Researcher: The target is a DauR-like HTH domain-containing transcriptional regulator from Actinomycetes.

Target sequence: MAHSADASAAEFLTAVRPLAERIGASLVEAVEVTDADVPLVWRGTVVAGVRLGDASAEPRTDEGGLTGILAEVQREFDGPLDQLPRPEKQRAVRLLEEAGAFSYRKAVETVASALGVSRFTVYNYLNRDRR

Starting minibinder: SNYLSKDELIARGQRQVEAFMDRADAGEINVDDVTTDESFLRVLLENMEVDLDTMQGFIYMLGGKDDEDVQLVLAVILEFVASQ

Folding the sequences together gives this model.
């Protein structure tokens, strides 16, 4: 009988529930998980799901405008953005912000991919440049 | 306060990322091959005290309501807790 694993999953779900509720989601039992839910996997087993209340597919972005801004900023650097040293990646984010890149939906994800960094890193660079 | 605003929660997440990146800039943490949200979170969580307000801040920093963002944060938290 897998007593330890069951107890650990229950303790985990108790800790996760407040987080889910704070973002407007709810926990559902594993047997009720649908393909619209976010499954929570504990040690290879689906133990619950997160049901997002207002989570919806985002509208598609104006990709032509963001792509153009990326190309414009890319020309300020002699090599691929993902190969720049970190100080130069920080400078690239500043230039992208000045060019309006971050007004587009999914801009942070797109910029992070172009620079080869996490979205957390892009946010860090944006915050460092604030006065 | 019993309930932090969205802005306060984002600020908590941002402070943890800032402290982590300051250490990386100082050469204390190698982040050159930490190129994805998942790999970043894994290394970050190893270098901070985990708490629910900060985790909620990370979700809000990633856009908050997309199921991919929630799944990413929760999956990383699950694996981190399991490794304790």
């Amino acid at each position: 009988m897998a007593h330890s694993a069951d107890a650990s999953a229950a303790e985990f779900l108790t800790a996760v529930r407040p987080l889910a509720e704070r973002i407007g989601a709810s926990l559902v039992e594993a047997v009720e998980v649908t393909d619209a839910d976010v499954p929570l996997v504990w040690r290879g087993t689906v133990v619950a799901g997160v049901r997002l209340g207002d989570a919806s597919a985002e509208p598609r972005t104006d990709e032509g405008g963001l792509t153009g801004i990326l190309a414009e900023v890319q020309r300020e650097f002699d090599g691929p953005l993902d190969q720049l040293p970190r100080p130069e990646k920080q400078r690239a984010v500043r230039l992208l912000e000045e060019a309006g890149a971050f007004s587009y939906r999914k801009a942070v994800e797109t910029v992070a991919s172009a620079l080869g960094v996490s979205r957390f890193t892009v946010y860090n660079y944006l915050n460092r440049d604030r006065r | 306060s019993n309930y932090l605003s969205k802005d306060e929660l984002i600020a908590r997440g941002q402070r943890q990322v800032e402290a982590f990146m300051d250490r990386a800039d100082a050469g204390e943490i190698n982040v050159d091959d930490v190129t994805t949200d998942e790999s970043f979170l894994r290394v970050l969580l190893e270098n901070m005290e985990v708490d629910l307000d900060t985790m909620q801040g990370f979700i809000y920093m990633l856009g908050g309501k997309d199921d991919e963002d929630v799944q990413l944060v929760l999956a990383v938290i699950l694996e981190f807790v399991a490794s304790q």

Modeller: All structures and binding outcomes here are computational predictions, and none has been measured.

Researcher: What happens with Leu41 to Val and Leu62 to Pro in the binder? Leu41 has no stable contact, while Leu62 rests against target Arg119 and Phe120.

Modeller: Predicted binding is far weaker than for the starting design, our reference, and no reliable complex emerges. Proline may distort helix 3, though the two mutations are not separated.

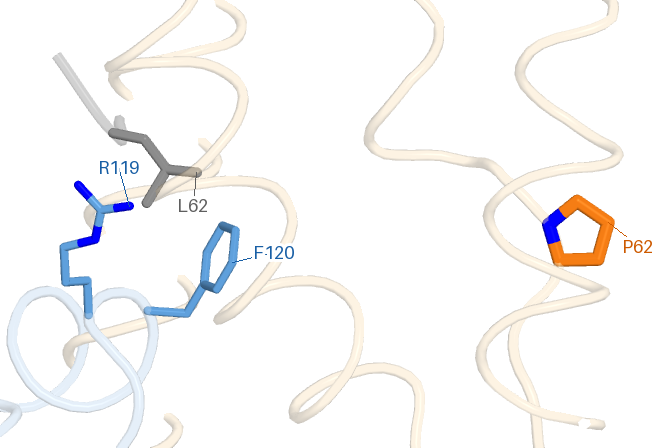
Leu62 to Pro, overlaid on the reference pose near target Arg119 and Phe120, with the old side chain gray, the new one orange and target residues blue. Throughout, dashed lines are the polar contacts of just the one model drawn; only those that persist from model to model count as bonds in the text.

Researcher: And Thr35 to Ile with Ala82 to Tyr? Thr35, in a loop, touches target Gly116, and Ala82, in helix 4, meets target Trp42.

Modeller: The calculation strongly disfavors them and cannot place the binder confidently. Tyrosine may be too bulky there, or isoleucine may unsettle the loop.

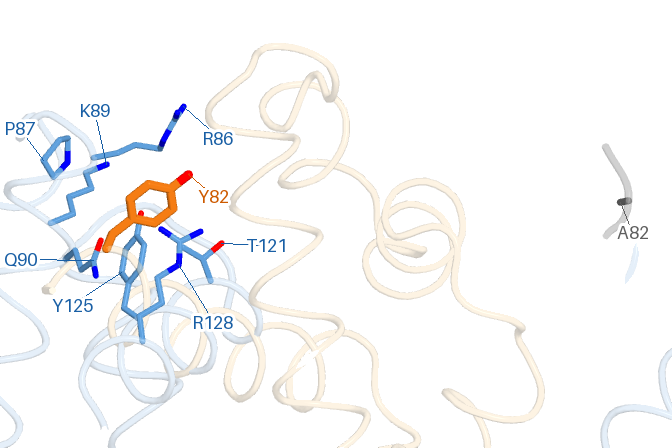
Ala82 to Tyr, overlaid on the reference pose, with target Arg86, Tyr125 and Arg128.

Researcher: What about Ala24 to Asn, Gln56 to Val and Asp69 to Thr? Ala24's backbone hydrogen-bonds to target Arg86, Gln56 touches target Leu19 and bonds to Arg22, and Asp69 forms a salt bridge with target Arg119.

Modeller: Predicted affinity decreases. Asn24 only grazes Arg86, Val56 keeps the packing without the hydrogen bond, and Thr69 replaces the salt bridge with a hydrogen bond. Poorer polar pairing with these arginines is a plausible cause.

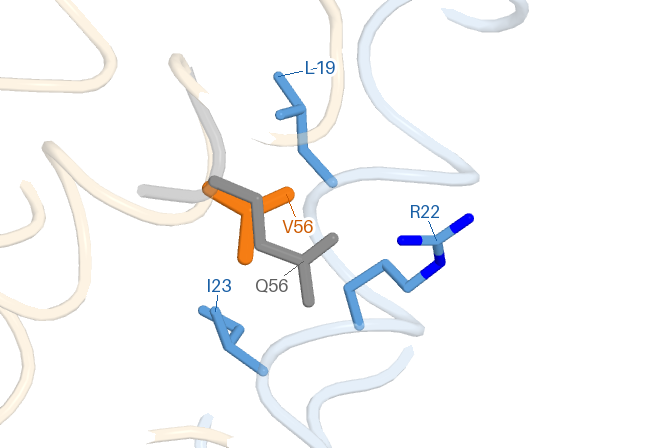
Gln56 to Val beside target Leu19, Arg22 and Ile23.

Researcher: Suppose helix 3 takes Asp53 to Gln, Gln56 to Asp and Met61 to Ser. Asp53 and Gln56 engage target Arg22, while Met61 lies against target Phe120 and Tyr123.

Modeller: Predicted affinity falls sharply, with no dependable bound arrangement. Serine probably cannot cover those aromatic rings, and moving the negative charge may also hurt.

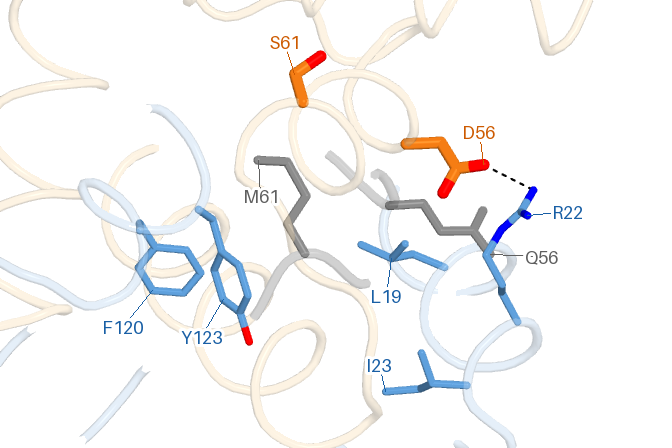
Gln56 to Asp and Met61 to Ser with target Arg22, Phe120 and Tyr123.

Researcher: How do Glu18 to Asp and Ala75 to Gln fare? Glu18, in helix 1, just brushes target Asn124, and Ala75, in helix 4, has no consistent partner.

Modeller: Predicted binding is much stronger, and this mutant becomes the reference. Asp18 hydrogen-bonds to target Asn124 and Asn127 and contacts Arg131, while Gln75 bonds to the backbone of target Val41. These additions apparently outweigh some lost contacts with target Arg86 and Arg128, though neither mutation can be credited alone.

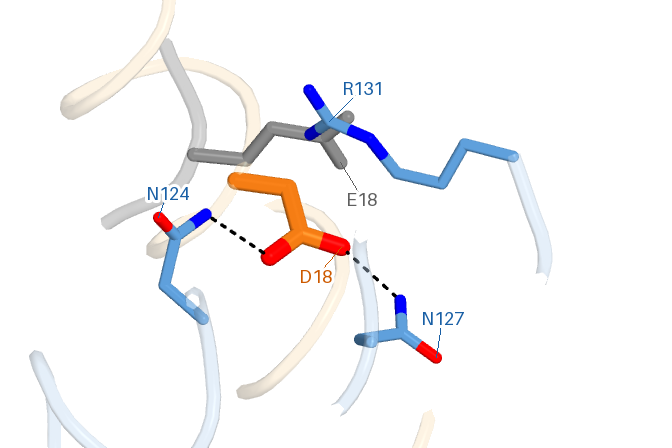
Glu18 to Asp beside target Asn124, Asn127 and Arg131.

Researcher: In helix 4, what of Asp67 to Lys, Gln71 to Ala and Ile77 to Trp? Asp67 currently pairs with target Arg119, Gln71 touches target Val38, and Ile77 touches target Leu19.

Modeller: Predicted affinity is essentially unchanged, so the reference stays. Lys67 meets target Val38, Ala71 target Val38 and Val50, and Trp77 target Phe12 and Val16. The added packing may offset lost salt bridges to target Arg119 and Arg22.

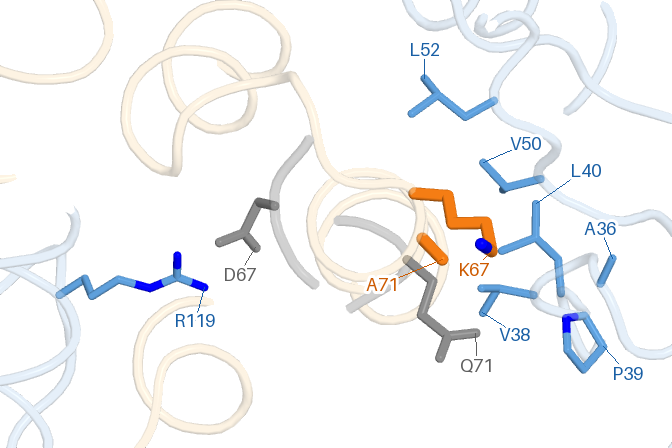
Gln71 to Ala and Asp67 to Lys with target Val38, Val50 and Arg119.

Researcher: And Val17 to Ser with Met55 to Ile? The original residues contact target Phe120 and Leu19, respectively.

Modeller: This pair is disfavored by the calculation. Ile55 still reaches Leu19, but Ser17 hardly touches Phe120, suggesting that a small polar side chain covers the ring poorly.

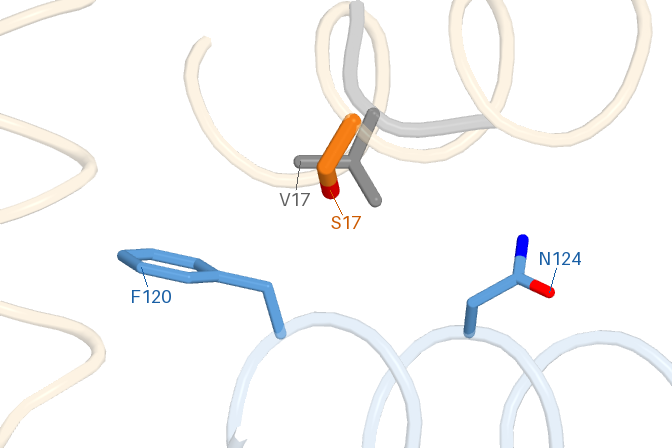
Val17 to Ser near target Phe120 and Asn124.

Researcher: Consider Gln14 to Phe and Phe58 to Ser. Gln14 bonds to the backbone of target Tyr123 and touches Asn127, and Phe58 sits against target Phe120.

Modeller: Predicted binding weakens greatly, and the binder's placement is uncertain. Removing a hydrogen-bonding amide and an aromatic contact could both contribute.

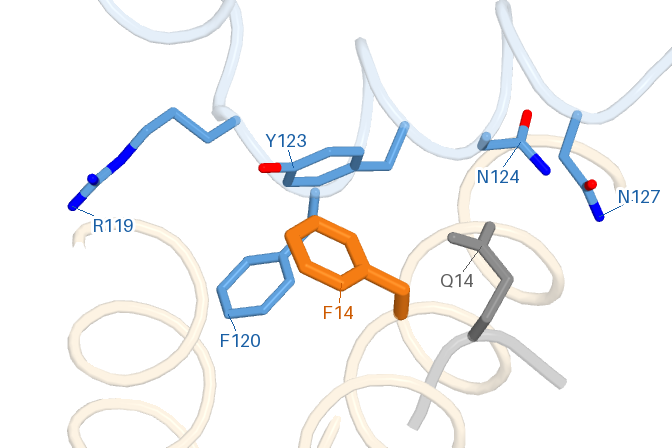
Gln14 to Phe, overlaid on the reference pose near target Tyr123 and Asn127.

Researcher: What follows from Thr36 to Gln and Asp37 to Leu? Thr36 skims target Ser118, while Asp37, in helix 2, engages both the charge and the backbone of target Arg119.

Modeller: A large drop in predicted affinity, with no trustworthy complex. Leucine's side chain can make neither polar interaction, which is a likely factor.

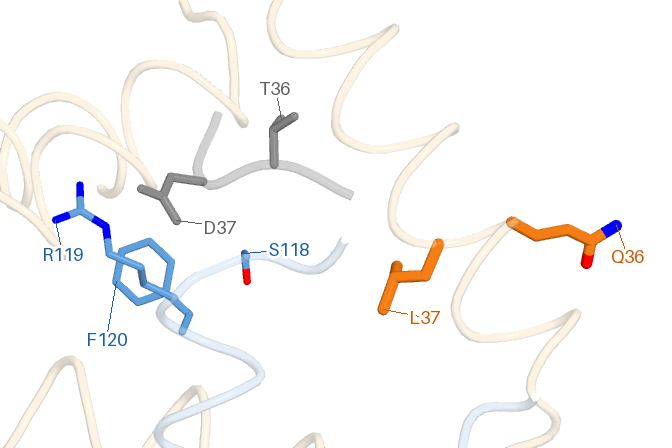
Asp37 to Leu and Thr36 to Gln, overlaid on the reference pose near target Ser118, Arg119 and Phe120.

Researcher: What if Gln71 to Ala and Ile77 to Trp come with Leu78 to Gly? Gln71 and Ile77 touch target Val38 and Leu19, and Leu78 contacts target Phe12, Val16 and Leu40.

Modeller: Predicted affinity increases, and all three enter the reference. Ala71 contacts target Val38 and Val50, Trp77 lies on target Leu19 and bonds to the Ala15 backbone, and Gly78 makes little contact. Smaller neighbors may let helix 4 seat the tryptophan better. Glycine's role is not isolated, since the earlier combination also carried Lys67.

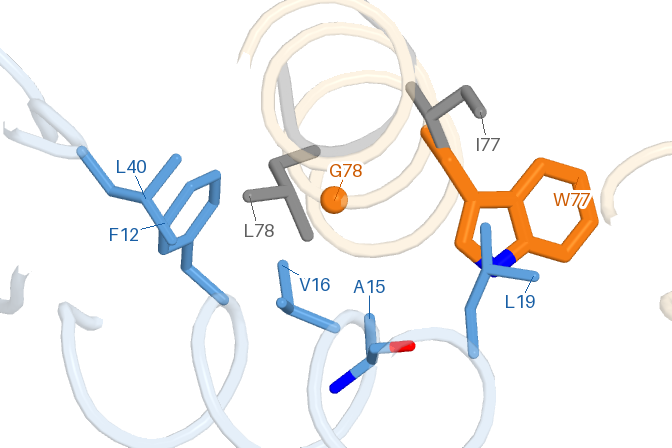
Leu78 to Gly and Ile77 to Trp with target Phe12, Ala15 and Leu19.

Researcher: How about Phe40 to Ser, Leu41 to Val and Val70 to Trp? Phe40 and Leu41 both now touch target Phe120, and Val70 meets target Ile23 and Leu52.

Modeller: The mutant is heavily disfavored by the calculation. Ser40 bonds to target Ser118 but leaves Phe120, which Val41 still touches. Trp70 adds target Val38 and Val50. Lost aromatic packing, or crowding by tryptophan, may outweigh those additions.

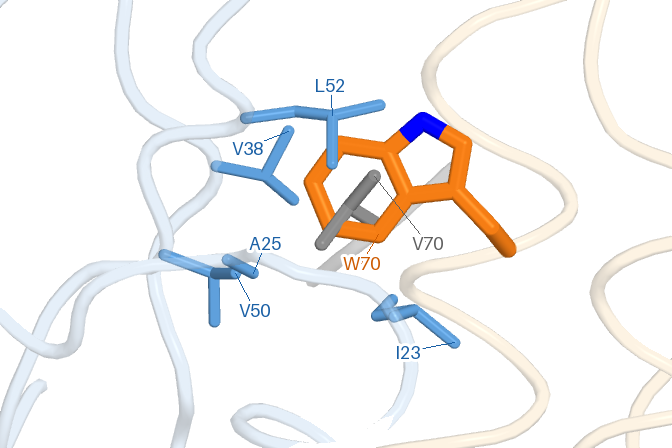
Val70 to Trp among target Ile23, Val38, Val50 and Leu52.

Researcher: And Asp22 to Glu with Met61 to Tyr? Asp22 forms a salt bridge with target Arg131. Met61 covers target Phe120 and Tyr123, with its backbone bonding to the latter.

Modeller: Predicted binding is weaker. Glu22 scarcely reaches Arg131, and Tyr61 touches both rings without the hydrogen bond. Either loss could matter.

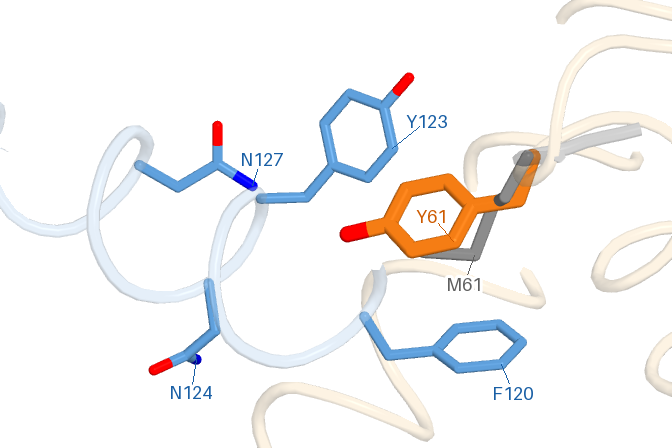
Met61 to Tyr beside target Phe120 and Tyr123.

Researcher: Take Phe40 to Gln and Leu62 to Tyr. Both original residues contact target Phe120, with Phe40 also on target Ser118 and Leu62 on target Arg119.

Modeller: Predicted affinity decreases steeply. Tyr62 keeps its partners, while Gln40 bonds to target Ser118 and Thr121 but loses Phe120. Hydrogen bonds again seem a poor substitute for covering that ring.

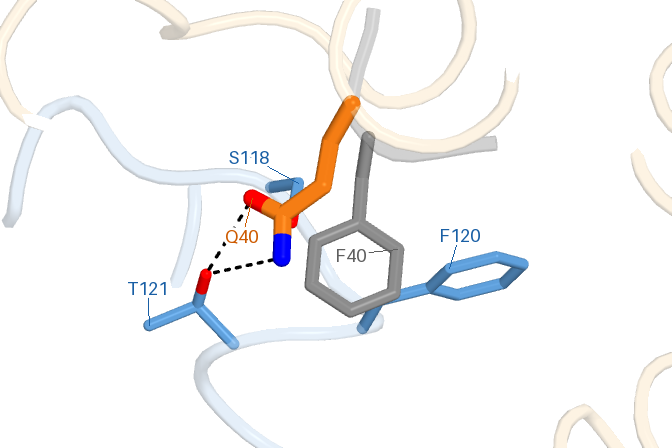
Phe40 to Gln with target Ser118, Phe120 and Thr121.

Researcher: What about Met21 to Thr, Phe40 to Leu and Leu74 to Phe? Met21 touches target Asn124, Phe40 target Ser118 and Phe120, and Leu74 target Val16, Leu19, Ala20 and Val50.

Modeller: Much weaker binding is predicted. All three keep their partners, and Thr21 adds a hydrogen bond, so the contacts offer little explanation. Phe74 may crowd its neighbors, since binder Val70 and Ala71 lose some packing.

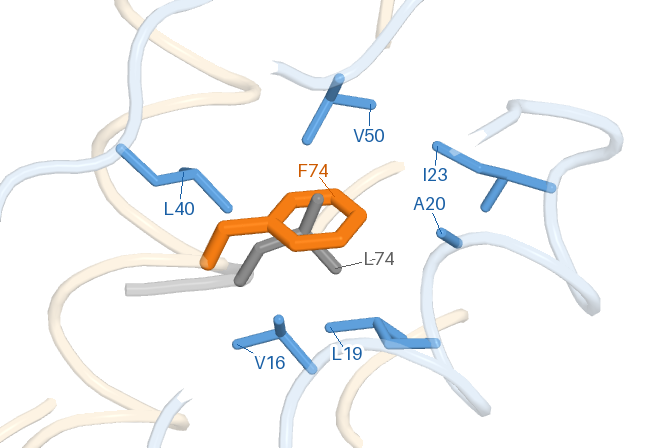
Leu74 to Phe among target Val16, Leu19, Ile23 and Val50.

Researcher: And Ile59 to Leu, Leu62 to Glu and Gly78 to Ser? Ile59 contacts target Leu19 and Ile23, Leu62 target Arg119 and Phe120, and Gly78 lightly brushes target Phe12, Ala15 and Val16.

Modeller: The calculation disfavors them. Glu62 gains a salt bridge to Arg119 and Ser78 bonds to the Val16 backbone, but Leu59 leaves Leu19 and binder Trp77 loses its hydrogen bond. The new polar contacts may come at the expense of fit.

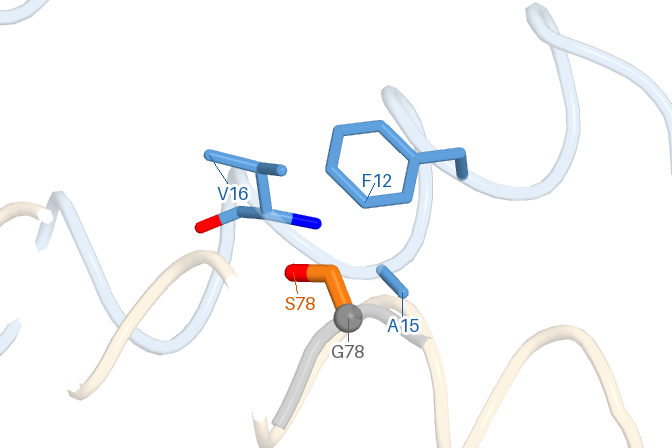
Gly78 to Ser beside target Phe12, Ala15 and Val16.

Researcher: How do Ala24 to Tyr, Leu62 to Arg and Asp67 to Gly compare? Ala24 grazes target Arg86, Leu62 lies on target Arg119 and Phe120, and Asp67 now touches target Val38 and Leu52.

Modeller: Predicted affinity declines. Tyr24 rests against Arg86, but Arg62 brings positive charge close to Arg119, and Gly67 retains little contact. Repulsion and lost packing are plausible causes.

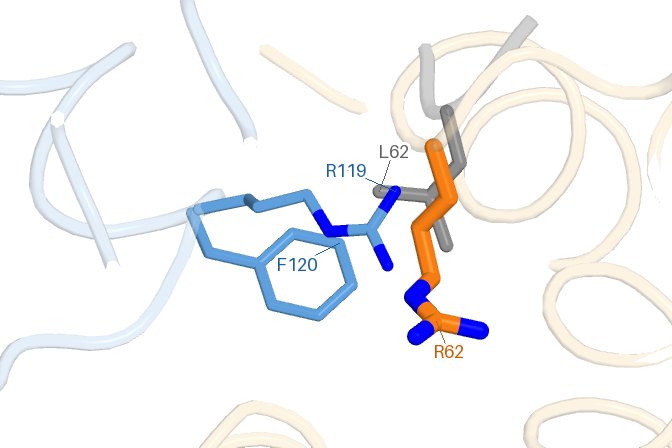
Leu62 to Arg near target Arg119 and Phe120.

Researcher: Consider Asp25 to Glu, Asp37 to Gln and Asp67 to Met. Asp25 pairs with target Arg86 and Arg128, Asp37 with target Arg119, and Asp67 touches target Val38 and Leu52.

Modeller: Binding is predicted to be far weaker. Met67 makes broader contact, but Glu25 keeps only Arg128, and Gln37 retains the backbone bond without the salt bridge. The missing charge pairs probably dominate.

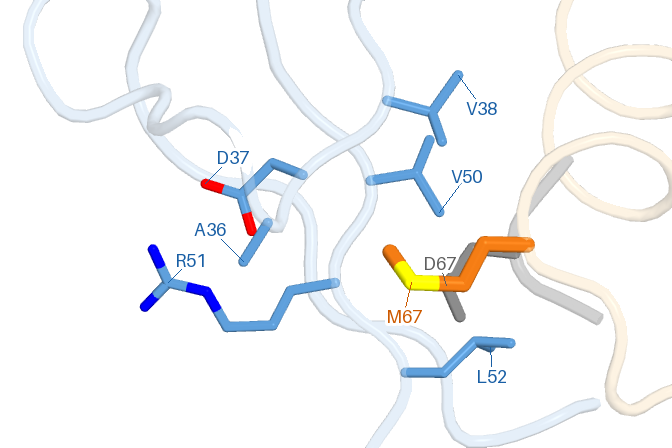
Asp67 to Met with target Val38, Arg51 and Leu52.

Researcher: What of Met21 to Phe with Asp22 to Glu? Their present partners are target Asn124 and Arg131, respectively.

Modeller: Predicted binding stays about level, and the reference is retained. Phe21 adds target Thr121, while Glu22 again loses the salt bridge. Either that bridge matters little, pointing to Tyr61 in the earlier pair, or Phe21 compensates.

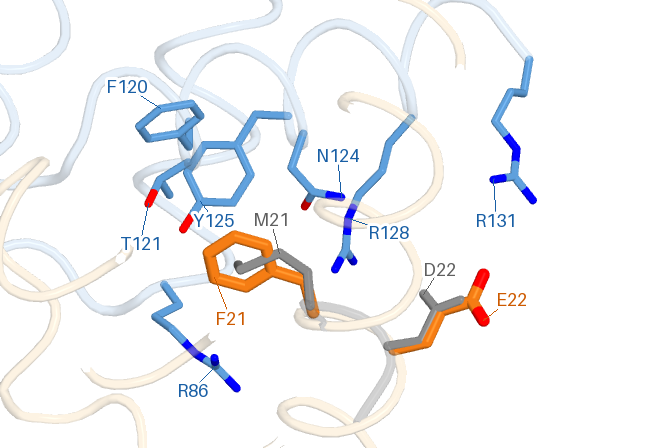
Met21 to Phe and Asp22 to Glu near target Thr121, Asn124 and Arg131.

Researcher: And Gln14 to His, Phe58 to Val and Asp69 to Trp? Gln14 touches target Tyr123 and Asn127, Phe58 meets target Phe120, and Asp69 pairs with target Arg119.

Modeller: Predicted affinity decreases. His14 hydrogen-bonds to Tyr123, but Val58 has no lasting contact, and Trp69 lies against Arg119 without pairing its charge. Binder Asp25 also loses its salt bridges, so several losses may contribute.

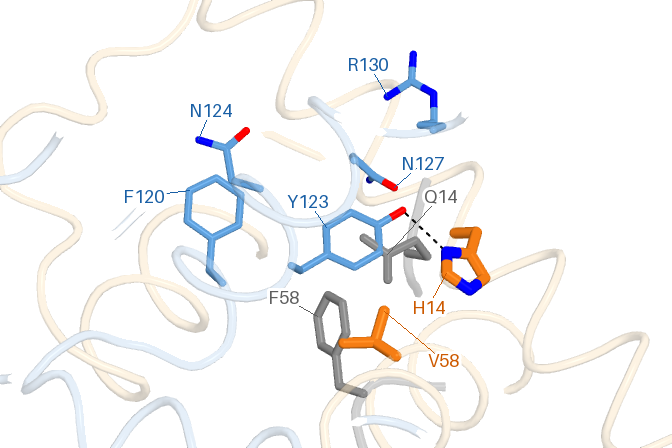
Gln14 to His and Phe58 to Val with target Phe120, Tyr123 and Asn127.

Researcher: Which design ranks highest overall?

Modeller: The one carrying Glu18 to Asp, Gln71 to Ala, Ala75 to Gln, Ile77 to Trp and Leu78 to Gly. Its interface is confidently modelled, and its predicted binding is far stronger than the starting design's.

Final sequence: SNYLSKDELIARGQRQVDAFMDRADAGEINVDDVTTDESFLRVLLENMEVDLDTMQGFIYMLGGKDDEDVALVLQVWGEFVASQ

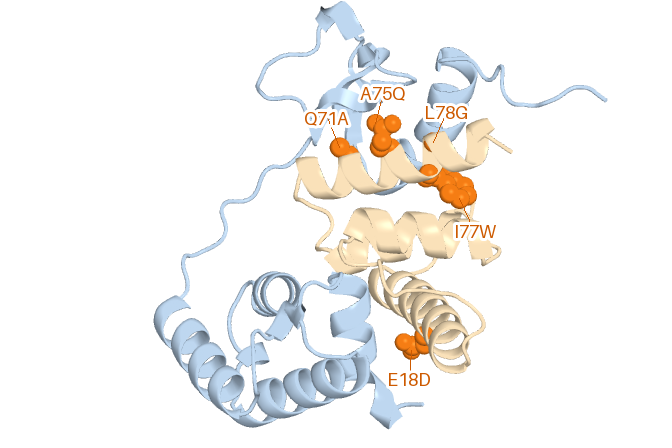
The final complex, with the target pale blue, the binder pale orange and side chains that differ from the start as orange spheres.

Researcher: What does this target want from a binder?

Modeller: The predictions favor nonpolar cover for target Phe120, supplied by binder Val17, Phe40, Leu41, Phe58, Met61 and Leu62. They also favor acidic partners for its arginines: binder Asp37 and Asp69 for target Arg119, and binder Asp25 for target Arg86 and Arg128. Binder Asp18, Gln56 and Gln75 add hydrogen bonds.

Along the target's hydrophobic surface around Leu19, Ile23 and Val50, the preferred binder combines aliphatic Ile59, Val70 and Leu74 with a large Trp77 and small residues at 71 and 78.

Because the mutations come in groups, individual preferences remain inferences. The calculations argue against shrinking the residues around Phe120 or making them polar, neutralizing the aspartates facing Arg119, and placing proline or positive charge at binder position 62. Extra contacts alone do not ensure stronger predicted binding.